Mutating a minibinder against a mosquito papain-family peptidase

The target is the peptidase C1A papain C-terminal domain-containing protein from Culicidae.

Target sequence: LFQAGTCRFNPDLAICNISDWGILPKKEDALAFAVWKIGPVAVSLNAEPKSFQLYQSGIYDSADCDSSKLNHAVLVVGYTPTYWIIKNWWGTWGENGYMRIVRGKNMCGIANYAAYCTIK

Starting binder sequence: GISFSEETTEIEDGVERIEKTIIFDDDNGDNLTITDIDDITPDTVTFTIIFTDDNNGDTQTVTFTRPRN

The predicted pose of the binder on its target:
């Protein structure tokens, strides 16, 4: 199922085909360190709120997004001190398929199931 | 707050270890310690990262090697 030396990202399954993978602690600081040191990280989050589904631009920060519900997988590809940059799989949704989502509040449960992978 | 320390040692001729300890301590008691170790040889760098969830003591260790060119 896994192929050495390649990464087959599937946001719905959060699986990466490499020599090793694992789950990060449920801490946004661990997620940031992993994105910086290892590379993009697959996360599960709550994408059910209409505010998430209808997101167009800006930094998403919504009290509607229940962090205990994990129902969608996306890729965290970057961050700043105040927001994460995620890549979604819904075409041109949001900012050309990307979302900026607030950092520091575990928004939508972004740190609750984060899977890293290591590649050659 | 964030606490940071760094130590560099020569663990043998031509092999340098850089070890960083980073402690994230938020006001809600959700603490995280990261031990970030780079073992540098002339040809490679081996990265070892230990994530420690200070609330329950669980750890996750990641190790991988990259060429140095």

All structures here are computed, and effects on binding are judged from those models rather than measured.

The first design changes the binder's T to L at position 21, N to D at position 55 and V to I at position 62, and is predicted to be harmful. In the starting binder, N55 hydrogen bonds to target K27, V62 rests against target I38 and Y116, and T21 has no lasting contact. The variant cannot be placed reliably on the target, so the cause is unclear. The start remains the running best.

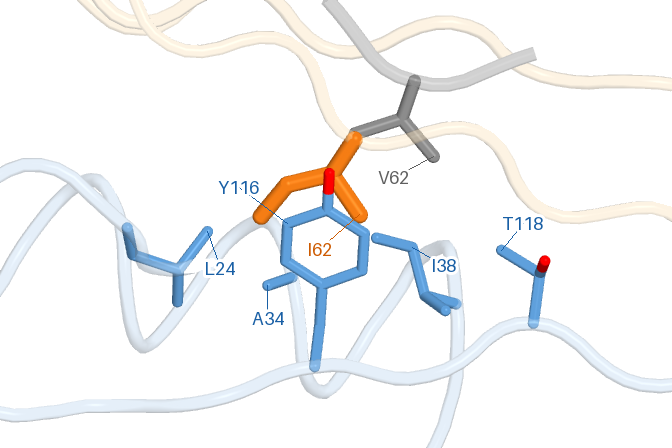
V to I at position 62, overlaid on the earlier pose, with the old side chain gray, the new one orange, and target residues including I38 and Y116 blue. These views use one predicted model apiece and draw its polar contacts as dashes; a bond that most other predictions lack is treated as absent in the text.

Combining N to D at position 55 with V to W at position 62 and R to F at position 66 gives a predicted loss. Binder R66 had hydrogen bonded to the backbone of target I119, which a phenylalanine side chain cannot do, and tryptophan needs much more room than valine. With no dependable model of the complex, these are only possible causes.

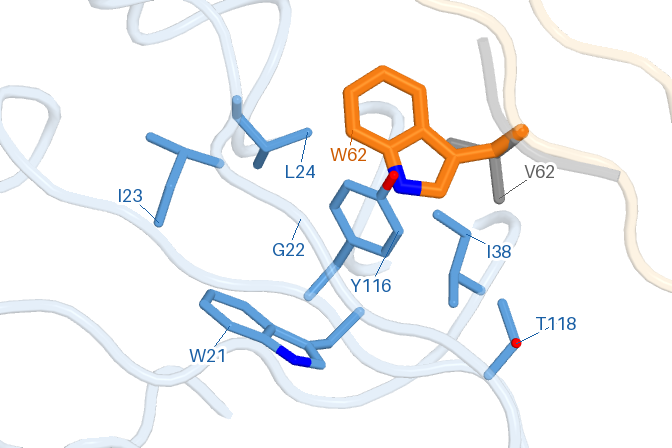
V to W at position 62, overlaid on the earlier pose near target L24, I38 and Y116.

Next come I to F at position 22, F to T at position 47 and T to I at position 52, for a large predicted gain. Binder F22 lies against target F33, as the isoleucine did, and may profit from pairing two aromatic rings. Binder T47 keeps the contact with target K37 using a smaller, polar side chain, while position 52 stays off the interface. Binder D36 now packs against that lysine as well as forming a salt bridge with it, perhaps because it has more room, although binder R66 also brings a like charge near it. No single mutation can take the credit, and all three enter the running best.

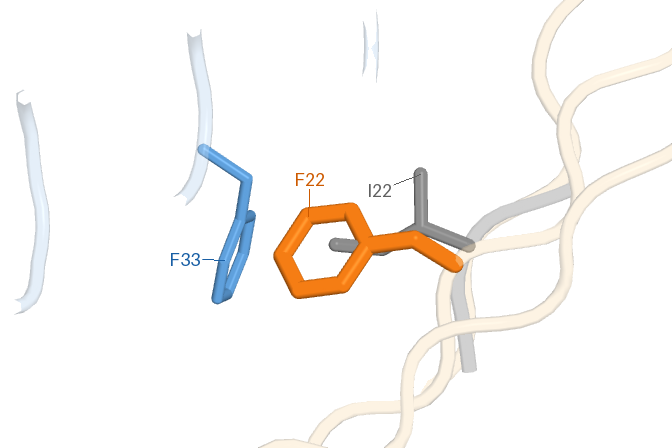
I to F at position 22, beside target F33.

Changing L to M at position 32, D to Y at position 53 and V to M at position 62 is predicted to be very harmful. Binder L32 spanned target P25, K27, D29 and A30, whereas methionine reaches only P25 and K27. The tyrosine trades a salt bridge with target K27 for packing against P25, and binder M62 still meets target Y116. New contacts from binder F22 to target W36 and from binder Q60 to the backbone of target I23 apparently do not compensate, and binder F51 also loses touch with target F33.

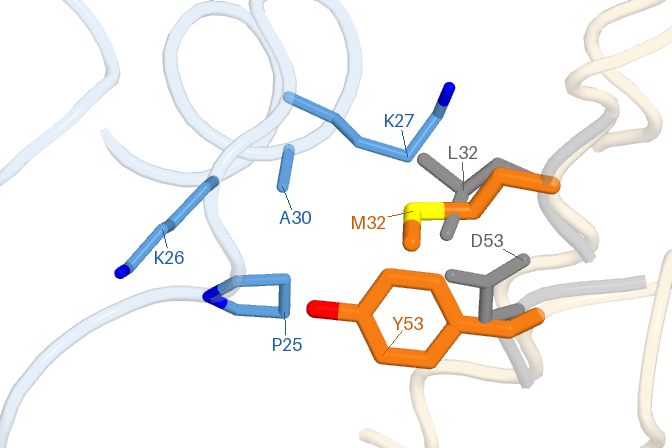
L to M at position 32 and D to Y at position 53, with the binders superimposed near target P25, K27 and A30.

With N to Y at position 31, T to Y at position 47 and V to E at position 62, the result is a large predicted loss. Locally little looks amiss: binder Y31 gives up a glancing contact with target K27, Y47 still meets target K37, and E62 adds a hydrogen bond to target Y116. Binder Q60 even gains contacts with target I23 and P25. But binder L32, I49 and F51 lose their packing against target P25, K37 and F33, respectively, which suggests that extra hydrogen bonds are a poor exchange for a snug hydrophobic center.

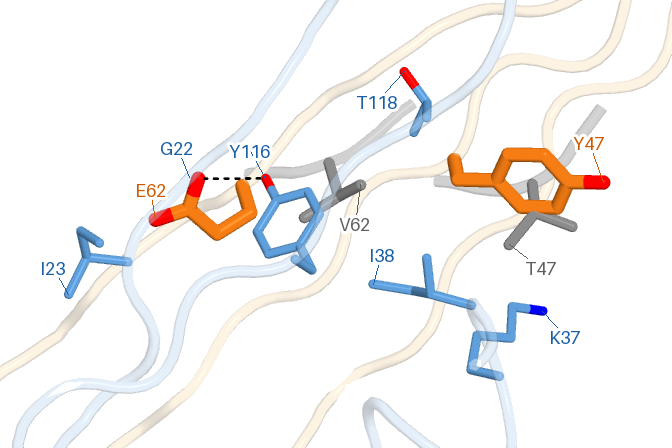
V to E at position 62 and T to Y at position 47, with target K37, I38 and Y116.

The next design takes F to I at position 22, I to M at position 34 and V to L at position 62, and is predicted to be strongly harmful. Binder F22 and I34 both lay against target F33, and V62 against target Y116. The replacements are all hydrophobic, yet no trustworthy binding arrangement emerges, so shape probably matters too. Because the reversal at 22 has company, it does not isolate the ring's value.

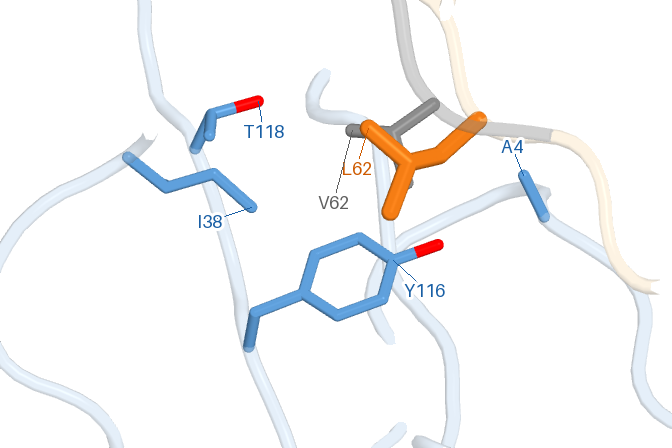
V to L at position 62, with target I38, Y116 and T118.

A large predicted loss follows T to Y at position 47 and I to F at position 49. These neighbors on one binder strand both touched target K37, and I49 also reached target F33 and I38. Two added rings may crowd that patch, though the variant's placement is too uncertain to show it.

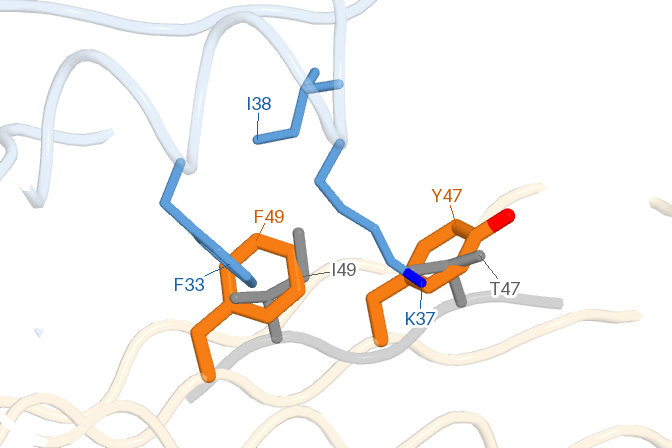
I to F at position 49 and T to Y at position 47, with target F33, K37 and I38.

Mutating D to I at position 36 and Q to F at position 60 is predicted to do considerable harm. Binder D36 formed a salt bridge with target K37, and Q60 a hydrogen bond with target Y116. No convincing complex is modelled, but neither new side chain can supply those polar interactions, which is a plausible reason.

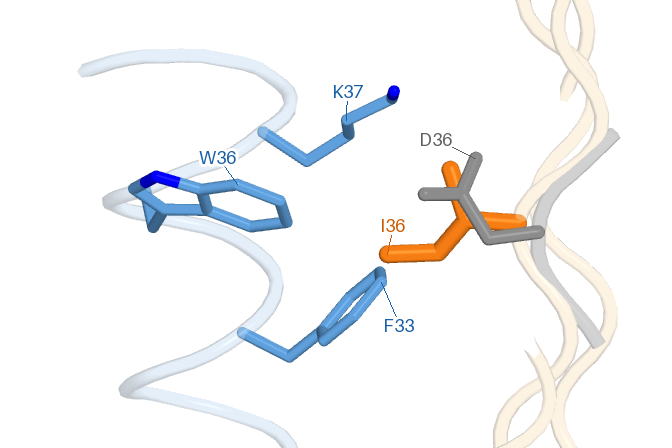
D to I at position 36, overlaid on the earlier pose beside target F33, W36 and K37.

Together, F to Y at position 51, N to F at position 55 and R to Y at position 66 bring a large predicted loss. Binder F51 sat among target L24, P25, A30 and F33, a nonpolar setting where a hydroxyl could be costly to bury. Binder N55 only grazed target K27, and R66 lay near target K37. The variant has no reliable docking, so the hydroxyl is merely a suspect.

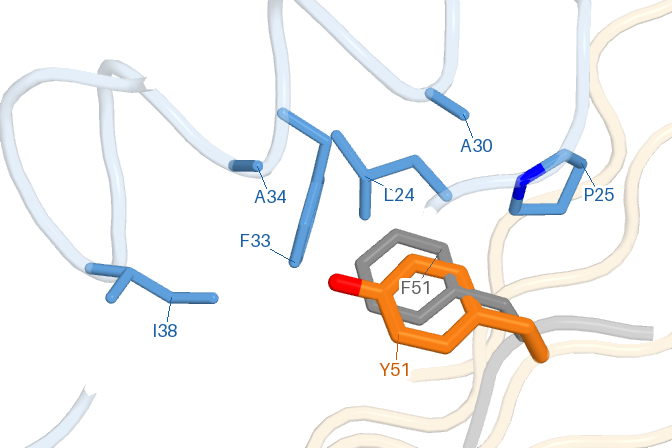
F to Y at position 51, overlaid on the earlier pose among target L24, P25, A30 and F33.

The set of F to P at position 22, N to Q at position 31 and R to E at position 66 is predicted to be very harmful. Glutamate might have relieved the repulsion from target K37, and binder N31 had little contact to lose. Proline, however, removes the ring that met target F33 and tends to disrupt a strand. That may dominate, but the model is too uncertain to tell.

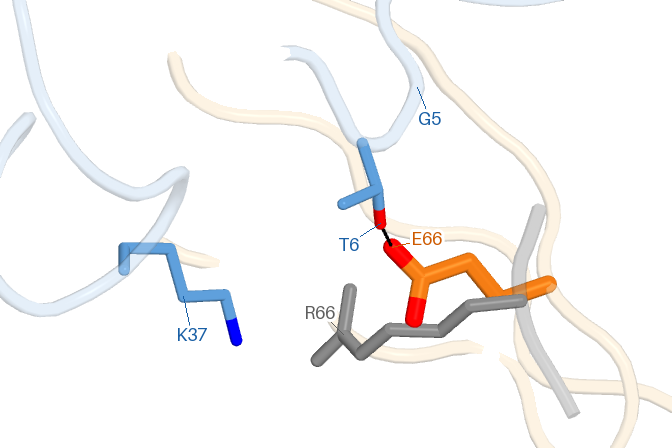
R to E at position 66, with target G5, T6 and K37.

Changing E to L at position 16 and N to V at position 31 is predicted to be helpful. Binder position 16 stays clear of the target, and 31 just brushes target K27 before and after, so the contacts do not explain the gain. Valine's preference for strands might steady the sheet beside binder L32. Both mutations join the running best.

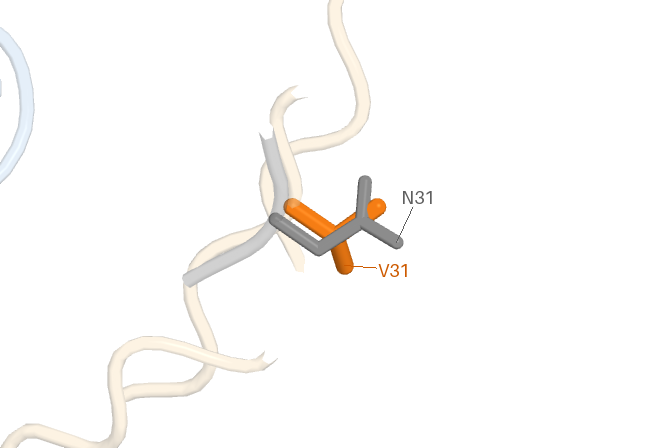
N to V at position 31, with no target residue near enough to draw.

Then F to V at position 4, T to I at position 35 and N to T at position 56 give a predicted gain and are carried forward. None of these residues, old or new, holds a contact with the target. Any benefit is presumably indirect, perhaps through the strand that carries binder I34 and D36.

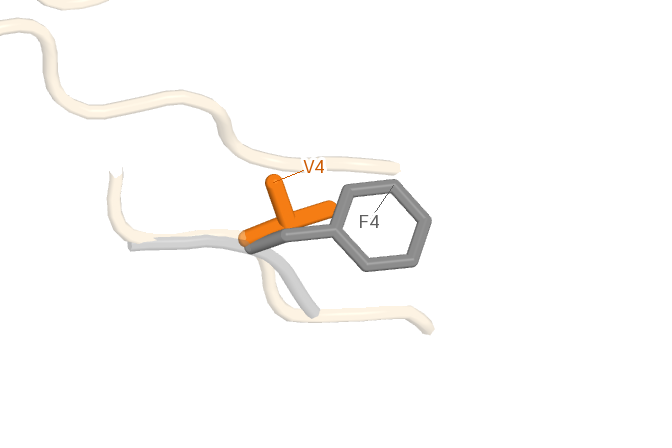
F to V at position 4, with no target residue in range.

The pair P to K at position 42 and T to S at position 44 is predicted to be harmless, with no real gain. Both sites, in a binder loop and the following strand, remain off the interface, and the running best is unchanged.

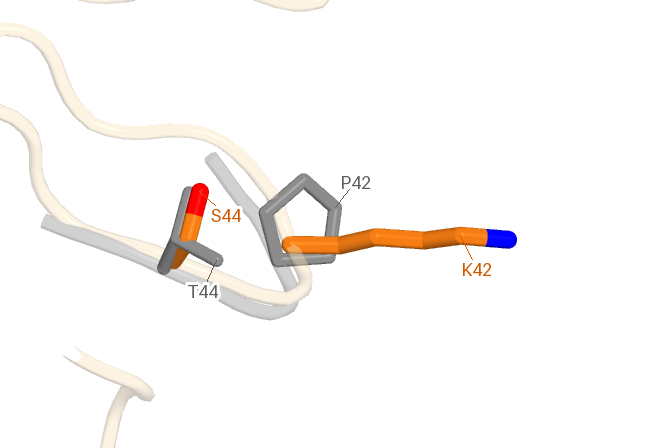
P to K at position 42 and T to S at position 44, with no target residue nearby.

Making T to S at position 41, T to S at position 44 and R to L at position 68 leaves the prediction about level. These binder positions engage the target in neither version, and the mutations are not kept.

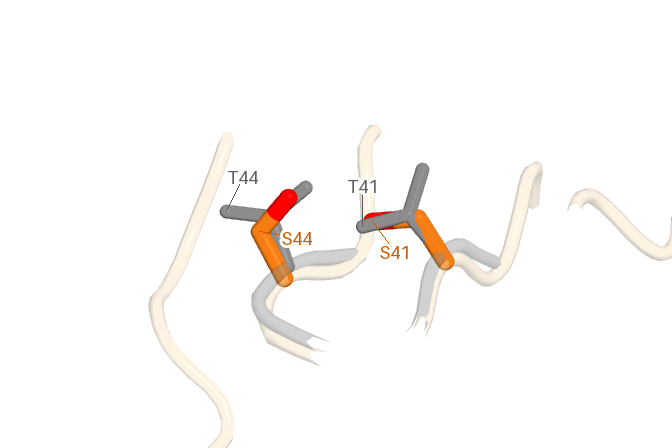
T to S at positions 41 and 44, with no target residue close enough to show.

For F to Y at position 24, D to R at position 30 and F to V at position 51, the predicted loss is large. Binder F24 had leaned on target D29, D30 had paired with target K27, and F51 had filled the nonpolar patch. The binder now sits differently, with Y24 against target Y83, I85 and R100, R30 hydrogen bonded to the backbone of target Y79, and V51 on target V77. Reversing a charge beside the lysine while shrinking a central side chain probably undermines the original site.

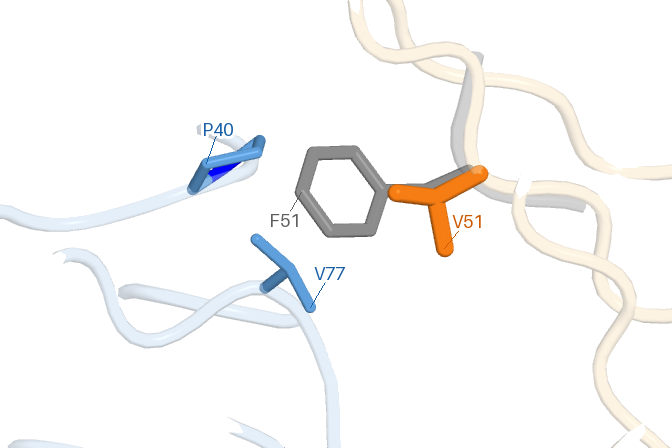
F to V at position 51, with the binders superimposed near target P40 and V77.

Swapping I to L at position 11 and V to I at position 45 is predicted to be neutral. Neither binder site makes a lasting target contact. Binder R66 is no longer close to target K37, so that repulsion may matter little. The running best stands.

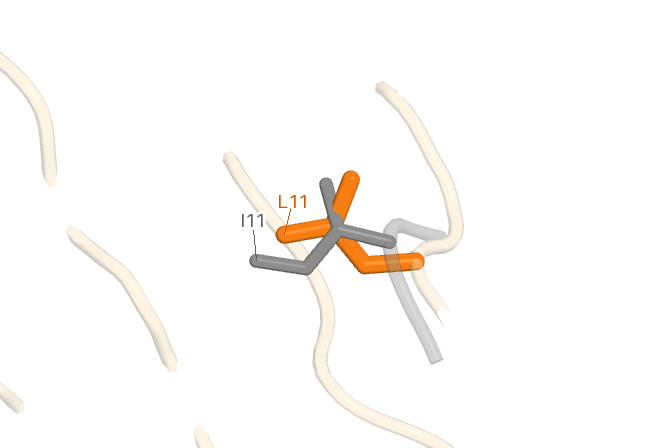
I to L at position 11, with no target residue within drawing distance.

A design with E to P at position 10, T to I at position 21 and T to I at position 59 shows essentially no predicted change and is not adopted. All three lie on binder strands without engaging the target, which may be why even proline is tolerated here.

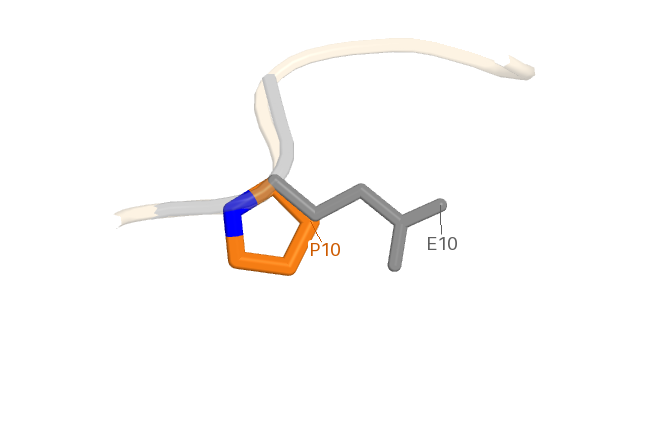
E to P at position 10, with no target residue close by.

Changing I to Q at position 49 and Q to L at position 60 is predicted to be highly harmful. The first puts a polar amide where isoleucine met target F33, K37 and I38, and the second removes the amide that hydrogen bonded to target Y116. Either mismatch could be responsible, and there is no credible model of the complex to distinguish them.

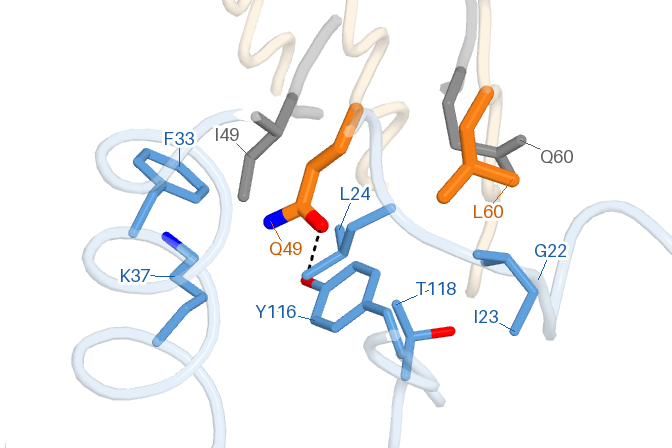
Q to L at position 60 and I to Q at position 49, with target F33, K37 and Y116.

The best design overall carries F to V at position 4, E to L at position 16, I to F at position 22, N to V at position 31, T to I at position 35, F to T at position 47, T to I at position 52 and N to T at position 56. It is a large predicted gain over the start, and its interface is modelled with confidence.

Final binder sequence: GISVSEETTEIEDGVLRIEKTFIFDDDNGDVLTIIDIDDITPDTVTTTIIFIDDNTGDTQTVTFTRPRN

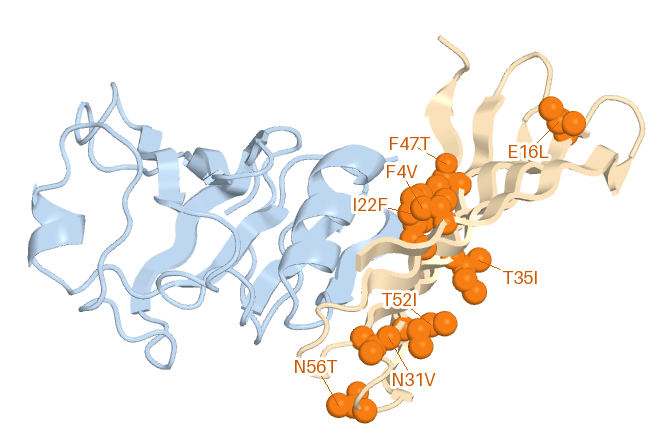
The whole final complex, with the target pale blue, the binder pale orange and side chains that differ from the start as orange spheres.

The predictions favor a binder sheet with a closely fitted hydrophobic center. Binder F22, I34, I49 and F51 gather around target F33, L32 covers target P25 and A30, and F24 meets target D29. Binder V62 lies on target Y116, and F64 on target I38 and T118. Around this center, the models favor polar partners: binder D30, D53 and N55 for target K27, binder D36, D38 and a small T47 for target K37, and binder Q60 for target Y116. Strand-friendly residues outside the interface, such as binder V4 and I35, may help indirectly.

The predictions disfavor designs that remove those acids or the amide at binder position 60, put rings at 47 or 49, make 49 polar, or replace F22, L32, F51 or V62, even with similar residues. Since the mutations always come in groups, each of these preferences is an inference from combinations.